# A minibinder against an actinomycete glycosyltransferase

A tryptophan in a loop is the landmark of this site, offering a broad aromatic face near a scattering of charged side chains. The target is a glycosyltransferase from Actinomycetes involved in cell wall biosynthesis, possibly one domain of the full protein, and the binder is a helical miniprotein of 93 residues.

Target sequence: MISVLLPSRGRPQSLSDSIDSLLDHADRPGCIEILTGADPDDPDTYEINLPWQAIPWTAPERYGYSRLHEYVNQLAAKASGDWLMLWNDDARMLNDGWDTAVHKQPPSVLWPYSNDIPTCNTFPIWPRAWTDHLGHVSLSPHCDSWIQYLGQTLGLHQRVDVHILHDRDDLTGGHNDQTRAESLAGYRTTDYGSAAMETARAADVATLKTLLNIA

Starting binder sequence: MKELKKLIKKYFKIADKFFKGEISAEKAHEEAEKVSEEAFDDPEVKKNKEITKKLKLANILEFIFSLLAKNKDDKELKKKGEKKFKEIKKALK

The predicted pose of the binder on its target:
Amino acid sequence: MISVLLPSRGRPQSLSDSIDSLLDHADRPGCIEILTGADPDDPDTYEINLPWQAIPWTAPERYGYSRLHEYVNQLAAKASGDWLMLWNDDARMLNDGWDTAVHKQPPSVLWPYSNDIPTCNTFPIWPRAWTDHLGHVSLSPHCDSWIQYLGQTLGLHQRVDVHILHDRDDLTGGHNDQTRAESLAGYRTTDYGSAAMETARAADVATLKTLLNIA
Amino acid sequence: MKELKKLIKKYFKIADKFFKGEISAEKAHEEAEKVSEEAFDDPEVKKNKEITKKLKLANILEFIFSLLAKNKDDKELKKKGEKKFKEIKKALK
Repeated sequence: MISVLLPSRGRPQSLSDSIDSLLDHADRPGCIEILTGADPDDPDTYEINLPWQAIPWTAPERYGYSRLHEYVNQLAAKASGDWLMLWNDDARMLNDGWDTAVHKQPPSVLWPYSNDIPTCNTFPIWPRAWTDHLGHVSLSPHCDSWIQYLGQTLGLHQRVDVHILHDRDDLTGGHNDQTRAESLAGYRTTDYGSAAMETARAADVATLKTLLNIA
Repeated sequence: MKELKKLIKKYFKIADKFFKGEISAEKAHEEAEKVSEEAFDDPEVKKNKEITKKLKLANILEFIFSLLAKNKDDKELKKKGEKKFKEIKKALK
């Protein structure tokens, strides 16, 4: 099973289309779990009829983009799959059998192909067991960068035959709405590169080296 | 097509036993996983889009059992699951 972590706000049709792309391209759609997260002040997100594989969760408060990891960490704690995947409501799965391609891989941070910056793993797929052991996906809002760092530093970061369209305004001319504007503002206020966050990422690497029996 | 009908009947037999209370949700999920492994590992099934589409619809039962196994005391979720099973049966007649 692959558990998809999908916080969403104010984009119910885009959310539905994004989820449908995952299930329509899956070989075993009954083995895809989509953990959706909405804010308590966003009643419209769950008014669209979602498939059975989409499990709704409402956060206890609006964390916002400066605390994006608060949504992602709590969704991950509810996951049942062997693999976790970061996902966005503006992402579209492009290739059939993406789930089979994931399941063929050894435990590592998997790196899909997307129209993002070529060196960035925007949609990482990684073992749930690592997150369960650490107690979090990330301690900063840059969840994708955090997971990429773990994979790269452990020597466990590899491409997977998964192809994703990221329908962002700056990549495709996609929608430019209030949610996107808030995302850009939130990222500018994070301290991911601080000494404290470097120490926290290094501690996660050390913990995973013990779990994985790596010198 | 004859193999397709056999695989769909296996899913439906598991669901019938579960909703009658003859097996647990955990057992139903385990048995449905075995049917899915048989169905989706077959190269001849993968080549046929019509067969694959029908098997994917029945495969939703695997998810329903996994969810009910996680939510054993949720009687309303079980009723919704049985309604979905009847819809799948009608769609695959």

The structures and binding effects described here are computed, not measured, and may be mistaken.

At the outset, the binder's helices 4 and 5 gather around the target's Trp52. Helices 2 and 4 meet the target loop running from Ala26 to Gly30, which carries Asp27 and Arg28, and helix 4 also reaches the target's Glu33 on a strand. Each design is made from, and compared with, the best one so far, called the parent. Replacements are always in the binder.

## 1. Position 63

Changing phenylalanine 63 to methionine, in helix 4, gives a design predicted to bind far worse. The ring of Phe63 rests against the target's Gly30, Glu33, Trp52, Gln53 and Ile55. Methionine loses Trp52 and Ile55, although the binder's Leu67 now reaches the latter. A slender, flexible chain probably cannot cover this patch as a flat ring does. The parent stays.

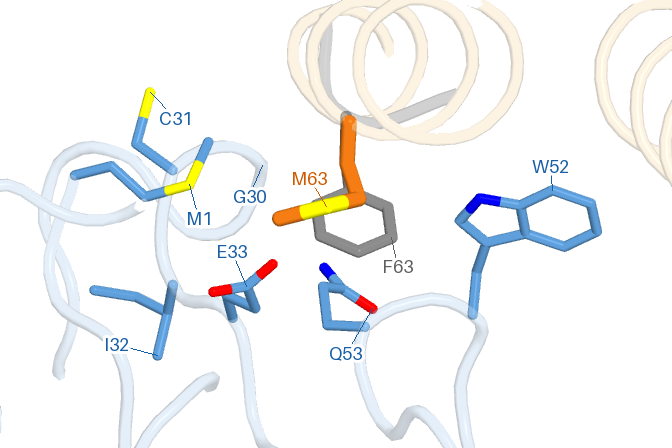
Phenylalanine 63 to methionine near the target's Gly30, Glu33, Trp52 and Gln53, with the old side chain gray, the new one orange and target residues blue. Only one of the repeated predictions is pictured each time, with dashes for its possible hydrogen bonds; the text goes by what most predictions agree on, which may be fewer bonds.

## 2. Positions 70 and 80

Together, lysine 70 to glycine and lysine 80 to histidine rank far lower, and the binder has no reliable placement. In the parent, Lys70 of helix 4 forms a salt bridge with the target's Glu33 and hydrogen bonds to its Ser80 and the backbone of its Lys78. The binder's Lys80, in helix 5, lies against Trp52. Glycine has no side chain to do the work of Lys70, but either replacement could contribute, and neither is kept.

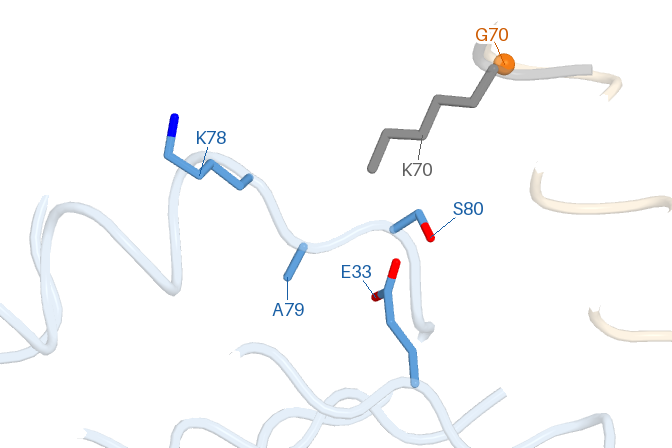
Lysine 70 to glycine, with the target's Glu33, Lys78 and Ser80.

## 3. Positions 70 and 81

With lysine 70 to arginine and glycine 81 to alanine, the binder is predicted to bind better. Arg70 keeps the salt bridge to the target's Glu33 and the hydrogen bond to its Ser80, giving up the Lys78 backbone but nestling against that serine. Position 81, in helix 5, only grazes Trp52 either way. Arginine suits a carboxylate and alanine suits a helix, so both may help. This design becomes the parent.

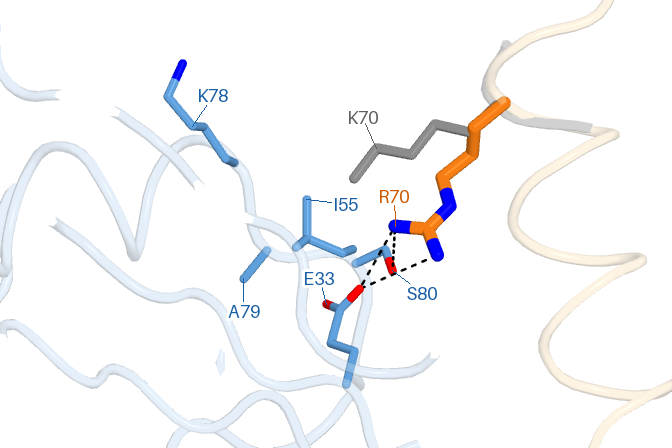
Lysine 70 to arginine, with the target's Glu33, Lys78 and Ser80.

## 4. Positions 56 and 70

Lysine 56 to arginine, paired with arginine 70 to threonine, is predicted to destabilize the complex severely, leaving its geometry uncertain. The parent's Lys56, in helix 4, hydrogen-bonds to the backbone of the target's Ala26 and lies along Asp27 and Pro29. Threonine is short and neutral, so losing the salt bridge to the target's Glu33 is a plausible cause, though Arg56 may share the blame. Both are discarded.

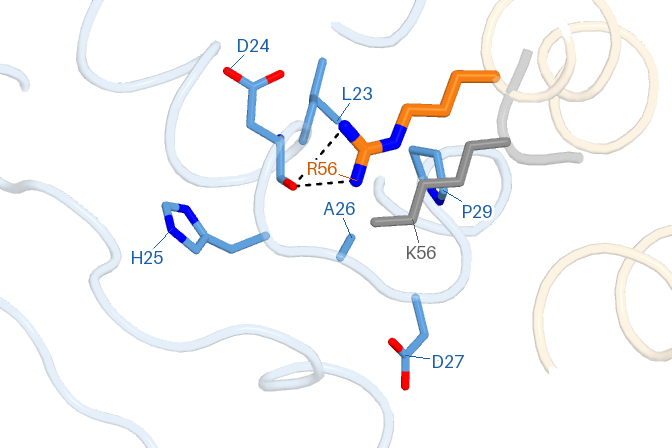
Lysine 56 to arginine, with the target's Ala26, Asp27 and Pro29.

## 5. Positions 62, 63, 66 and 67

Helix 4 receives glutamate 62 to glutamine, phenylalanine 63 to leucine, serine 66 to asparagine and leucine 67 to isoleucine. The design ranks far lower, with no dependable binding mode. In the parent, Glu62 pairs with the target's Arg28, Ser66 brushes its Met1 and Leu67 leans on its Trp52. Phe63 by now also touches the target's Ile32 and makes a backbone hydrogen bond with Gly30. A charge and a ring disappear together, so no single cause can be assigned, and the parent stands.

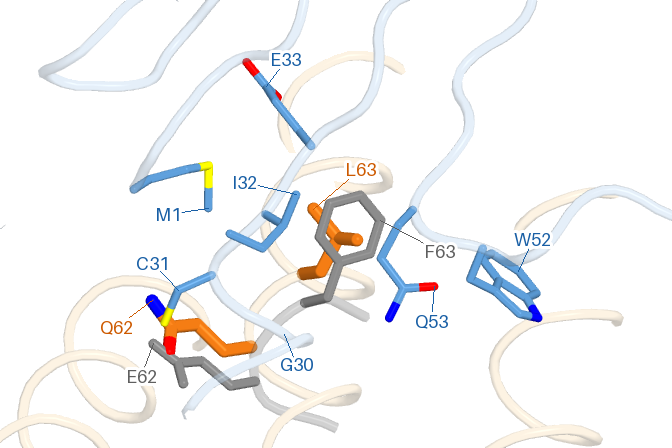
Phenylalanine 63 to leucine and glutamate 62 to glutamine, with the target's Gly30, Glu33, Trp52 and Gln53.

## 6. Position 54

Lysine 54 to arginine, in helix 4, is predicted to stabilize the complex. Neither residue makes a lasting contact with the target, so the interface does not explain the gain. An effect on the binder's own helix is possible. Arg54 is carried forward.

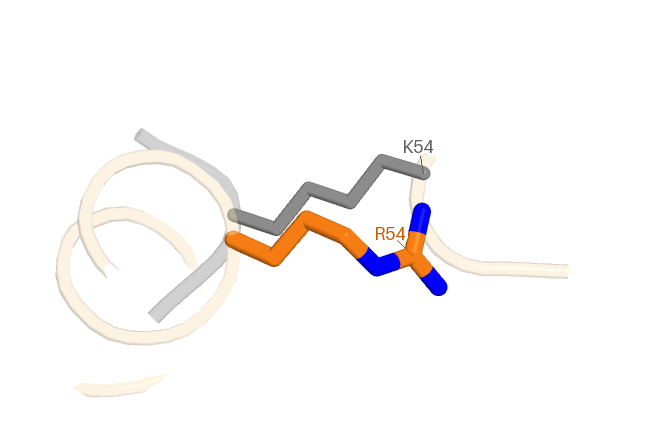
Lysine 54 to arginine, with no target residue near enough to be drawn.

## 7. Position 81

Returning alanine 81 to glycine yields a design that ranks lower. Both residues only skim the target's Trp52, while the binder's Phe63 loses touch with Ile32. Since this replacement comes alone, it shows a preference for alanine, perhaps because alanine steadies helix 5 beside the tryptophan. Ala81 is retained.

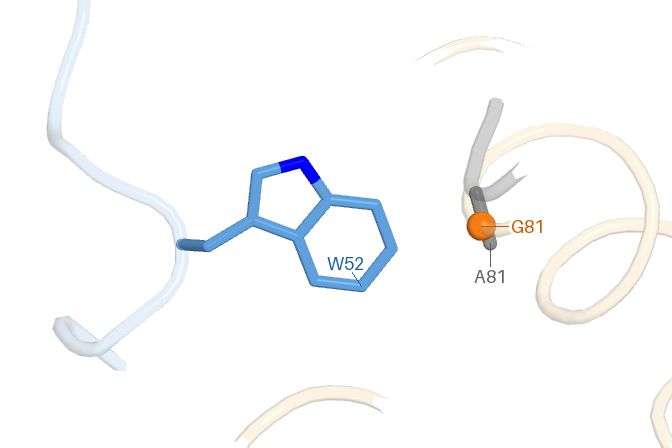
Alanine 81 to glycine beside the target's Trp52.

## 8. Positions 23, 62, 70 and 81

This design combines isoleucine 23 to glutamate, glutamate 62 to glutamine, arginine 70 to alanine and alanine 81 to glycine. It is predicted to bind far worse, and its position on the target is unresolved. Ile23 sits in a binder loop without steady target contact. The others remove the charges that pair with the target's Arg28 and Glu33 and restore the less favored glycine, so several losses probably add up. None is adopted.

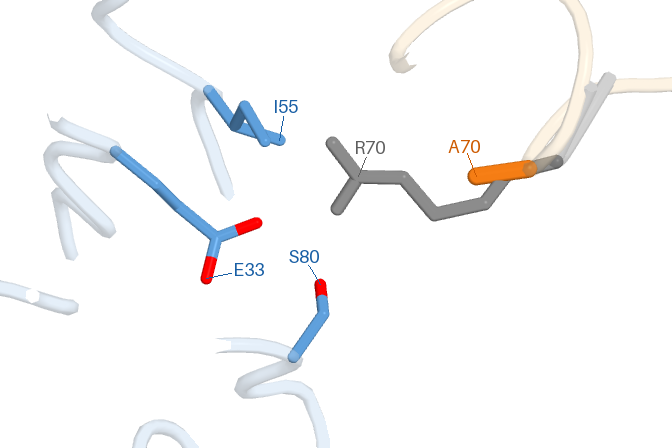
Arginine 70 to alanine, overlaid on the parent's pose, with the target's Glu33, Ile55 and Ser80.

## 9. Positions 63 and 70

Phenylalanine 63 to tyrosine and arginine 70 to glycine bring a steep drop in rank, with no trustworthy pose. Tyrosine preserves the ring that meets the target's Trp52 and Ile55 but adds a hydroxyl that needs room and a partner. Glycine again forfeits the salt bridge to the target's Glu33, so tyrosine cannot be judged separately. The parent is unchanged.

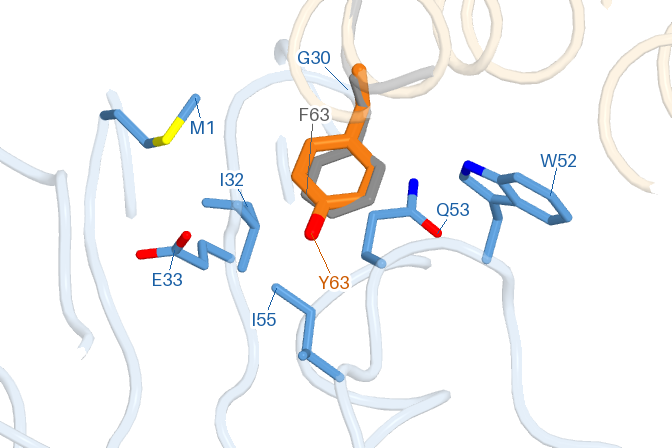
Phenylalanine 63 to tyrosine, with the target's Gly30, Glu33, Trp52 and Ile55.

## 10. Position 37

Shortening glutamate 37 to aspartate, in helix 2, leaves predicted binding about the same. Glu37 hardly reaches the target's Arg28, whereas Asp37 forms a salt bridge with it, and the backbone of the binder's Glu33 gains a hydrogen bond to the same arginine. Another acid may add little when Glu62 already pairs with Arg28. Glu37 stays.

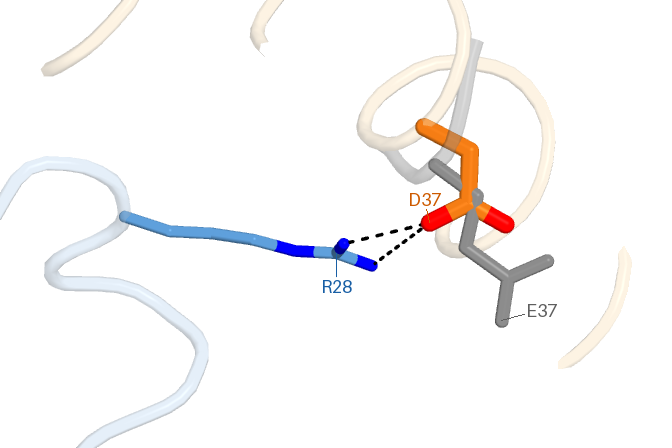
Glutamate 37 to aspartate, with the target's Arg28.

## 11. Positions 3, 52, 56 and 93

Glutamate 3 to valine, threonine 52 to lysine, lysine 56 to glutamine and lysine 93 to serine together rank higher. Positions 3 and 93, near the ends of the binder, have no regular target contact. In helix 4, Thr52 has none either, but Lys52 lies against the target's Asp27 and forms a salt bridge with it. Gln56 keeps the hydrogen bond to the Ala26 backbone and the contact with Pro29, and now hydrogen-bonds to the Asp27 backbone too.

Meanwhile the binder's Phe40 loses Asp27 and its Phe63 loses Ile32. The likeliest source of the gain is a division of labor, with lysine serving the loop's charge and glutamine its backbone, though no replacement is tested alone. All four pass into the new parent.

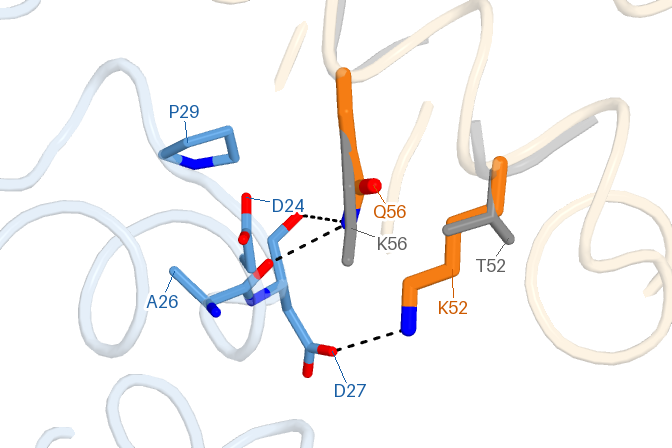
Lysine 56 to glutamine and threonine 52 to lysine, with the target's Ala26, Asp27 and Pro29.

## 12. Positions 5 and 62

The charge reversals lysine 5 to glutamate and glutamate 62 to arginine are predicted to destabilize the complex greatly, and no credible arrangement emerges. Lys5, in helix 1, has no steady partner on the target. Arg62 would put a positive charge where an acid pairs with the target's Arg28, making repulsion the more likely explanation. The parent is kept.

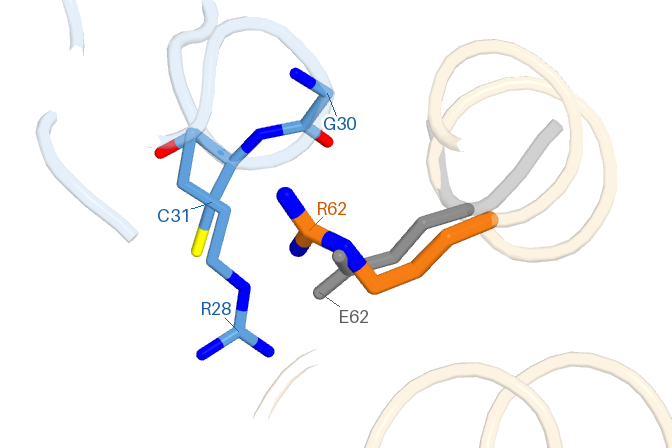
Glutamate 62 to arginine, overlaid on the parent's pose, with the target's Arg28, Gly30 and Cys31.

## 13. Positions 67 and 84

After leucine 67 to valine and lysine 84 to tryptophan, the binder is predicted to bind much worse and lacks a well-defined pose. Both original residues press on the target's Trp52, from helices 4 and 5 respectively. Valine may fall short of the ring, while a bulky tryptophan may crowd it. Neither replacement goes forward.

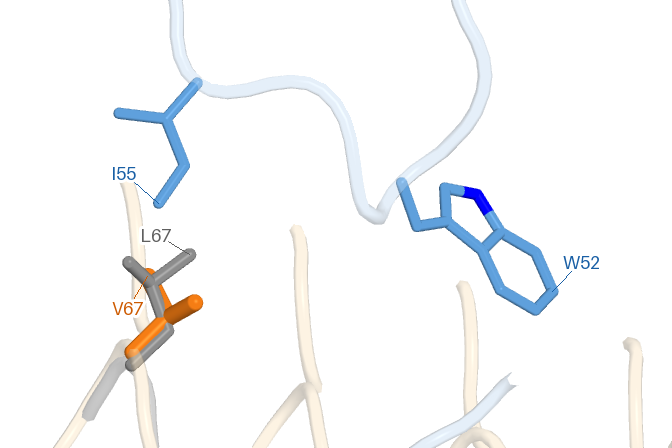
Leucine 67 to valine, with the target's Trp52 and Ile55.

## 14. Positions 33 and 64

A binder carrying glutamate 33 to leucine and isoleucine 64 to valine ranks below the parent. Its position 33, in helix 2, stays at the fringe of the target's Arg28, and Val64 in helix 4 still meets Trp52. Elsewhere, the binder's Ile60 gains Pro29 while its Ser36 loses Arg28. Thinner packing on the tryptophan or one less acid near the arginine could be responsible, but the contacts do not decide it. Both are dropped.

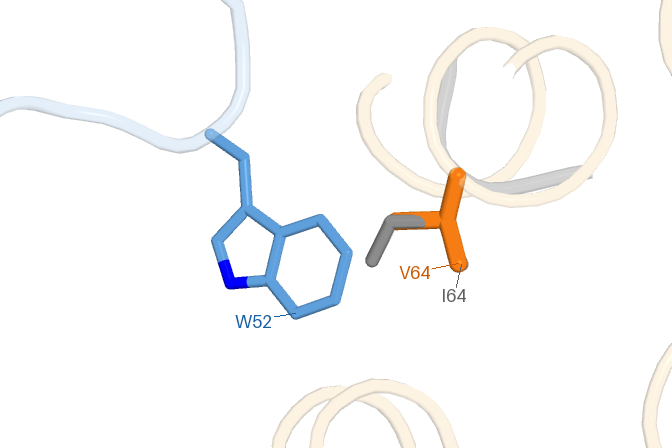
Isoleucine 64 to valine against the target's Trp52.

## 15. Positions 56 and 70

Glutamine 56 to lysine and arginine 70 to lysine restore two starting residues, and the result is predicted to bind worse. Lys70 keeps the links to the target's Glu33 and Ser80. Lys56 holds the Ala26 backbone but trades the hydrogen bond to Asp27 for simple contact. The binder's Phe40 regains Asp27, while its Lys52 no longer lies against it. The clearer changes are at this loop, although position 70 may also matter. Gln56 and Arg70 remain.

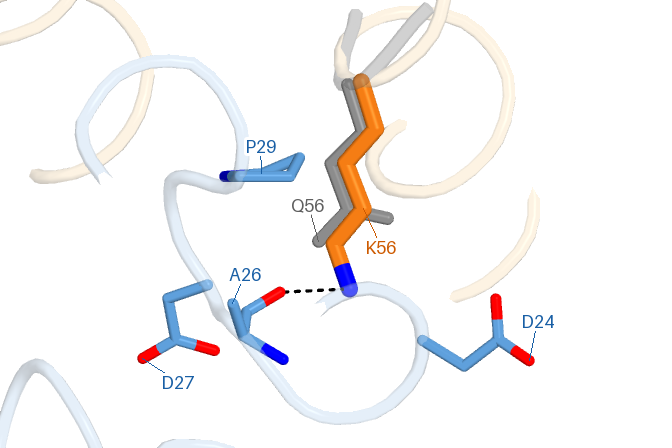
Glutamine 56 to lysine, with the target's Ala26, Asp27 and Pro29.

## 16. Positions 52, 56, 62 and 63

Lysine 52 to arginine, glutamine 56 to valine, glutamate 62 to tryptophan and phenylalanine 63 to threonine, all in helix 4, rank far lower, with no convincing fit. Arginine could still pair with the target's Asp27. However, valine's side chain cannot hydrogen-bond to the loop, tryptophan offers Arg28 no countercharge, and threonine is probably too small to span the Trp52 patch. Their shares cannot be separated, and the parent holds.

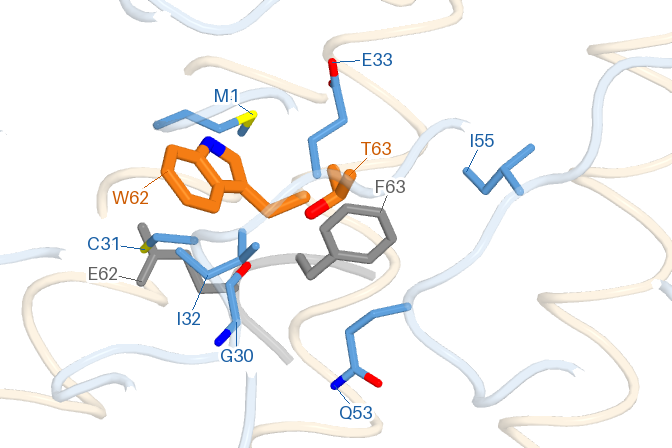
Phenylalanine 63 to threonine and glutamate 62 to tryptophan, with the target's Gly30, Glu33, Gln53 and Ile55.

## 17. Positions 36, 37, 62 and 81

Serine 36 to alanine, glutamate 37 to tyrosine, glutamate 62 to leucine and alanine 81 to arginine are predicted to destabilize the complex sharply, leaving the pose in doubt. The first three strip polar groups or charges from around the target's Arg28, including its salt-bridge partner. Arg81 adds bulk at the edge of Trp52. Either region could account for the loss, and the design is set aside.

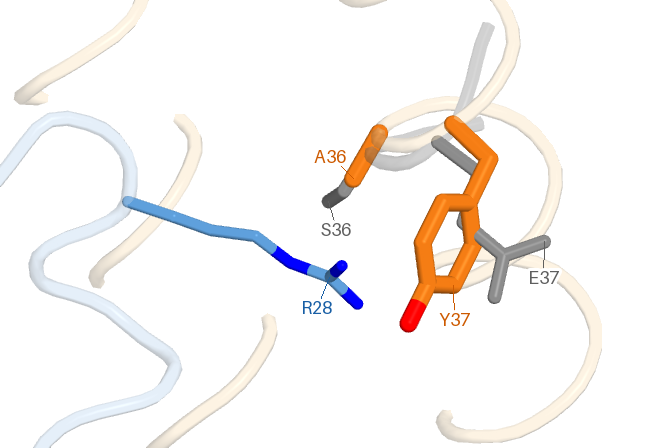
Glutamate 37 to tyrosine and serine 36 to alanine, overlaid on the parent's pose, with the target's Arg28.

## 18. Positions 36, 63, 70 and 80

With serine 36 to aspartate, phenylalanine 63 to histidine, arginine 70 to methionine and lysine 80 to tyrosine, the design ranks far lower and cannot be placed with confidence. Aspartate might suit the target's Arg28, but methionine cannot form a salt bridge with the target's Glu33. The smaller, more polar His63 and the bulkier Tyr80 both alter the surface offered to Trp52. Any of these may contribute, and none is kept.

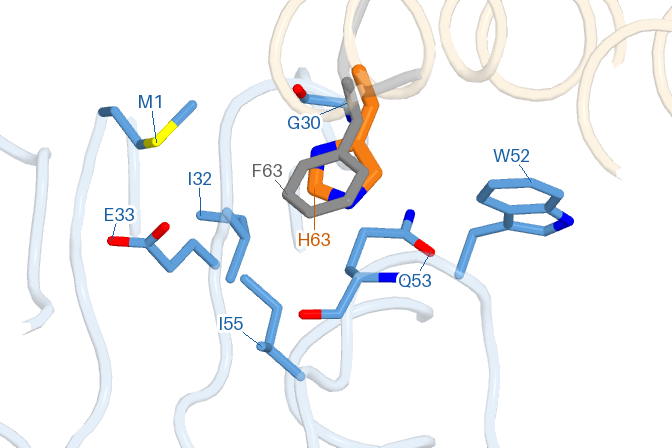
Phenylalanine 63 to histidine, overlaid on the parent's pose, with the target's Gly30, Glu33, Trp52 and Ile55.

## What the target asks of a binder

The best design is design 11, which ranks far higher than the start and has a confidently predicted interface. It differs from the start by Val3, Lys52, Arg54, Gln56, Arg70, Ala81 and Ser93.

Final binder sequence: MKVLKKLIKKYFKIADKFFKGEISAEKAHEEAEKVSEEAFDDPEVKKNKEIKKRLQLANILEFIFSLLARNKDDKELKKKAEKKFKEIKKALS

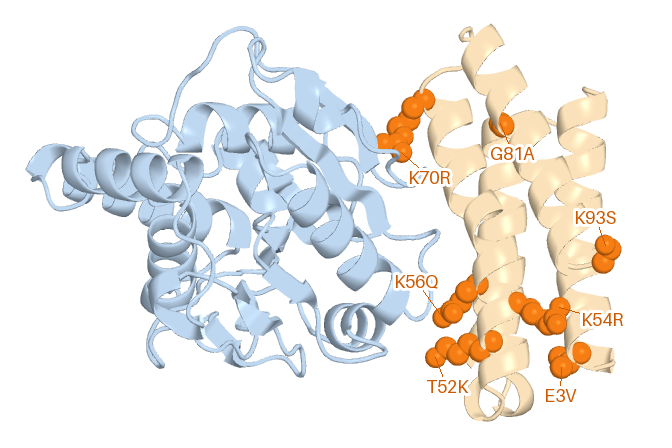
The final complex, with the target pale blue, the binder pale orange and side chains that differ from the start as orange spheres.

Around the target's Trp52, the predictions favor phenylalanine at binder position 63, supported by Ile64, Leu67, Leu77 and the long chains of Lys80 and Lys84. Alanine is preferred to glycine at position 81.

They also favor a complementary charge for each of three target residues: glutamate at binder position 62 for Arg28, arginine at 70 for Glu33, and lysine at 52 for Asp27. The binder's Gln56 and Asn59 supply amides for the backbone of the Ala26 to Gly30 loop, while its Ser36 and Phe40 flank Arg28. Arg54 is favored without any evident contact, and an extra salt bridge from position 37 brings no clear benefit.

The predictions argue against giving up the ring at position 63, the acid at 62 or the positive charge at 70, and caution against shrinking or enlarging the side chains that enclose the tryptophan. Of these warnings, only the first rests on a replacement made alone; the others are inferred from designs carrying several at once.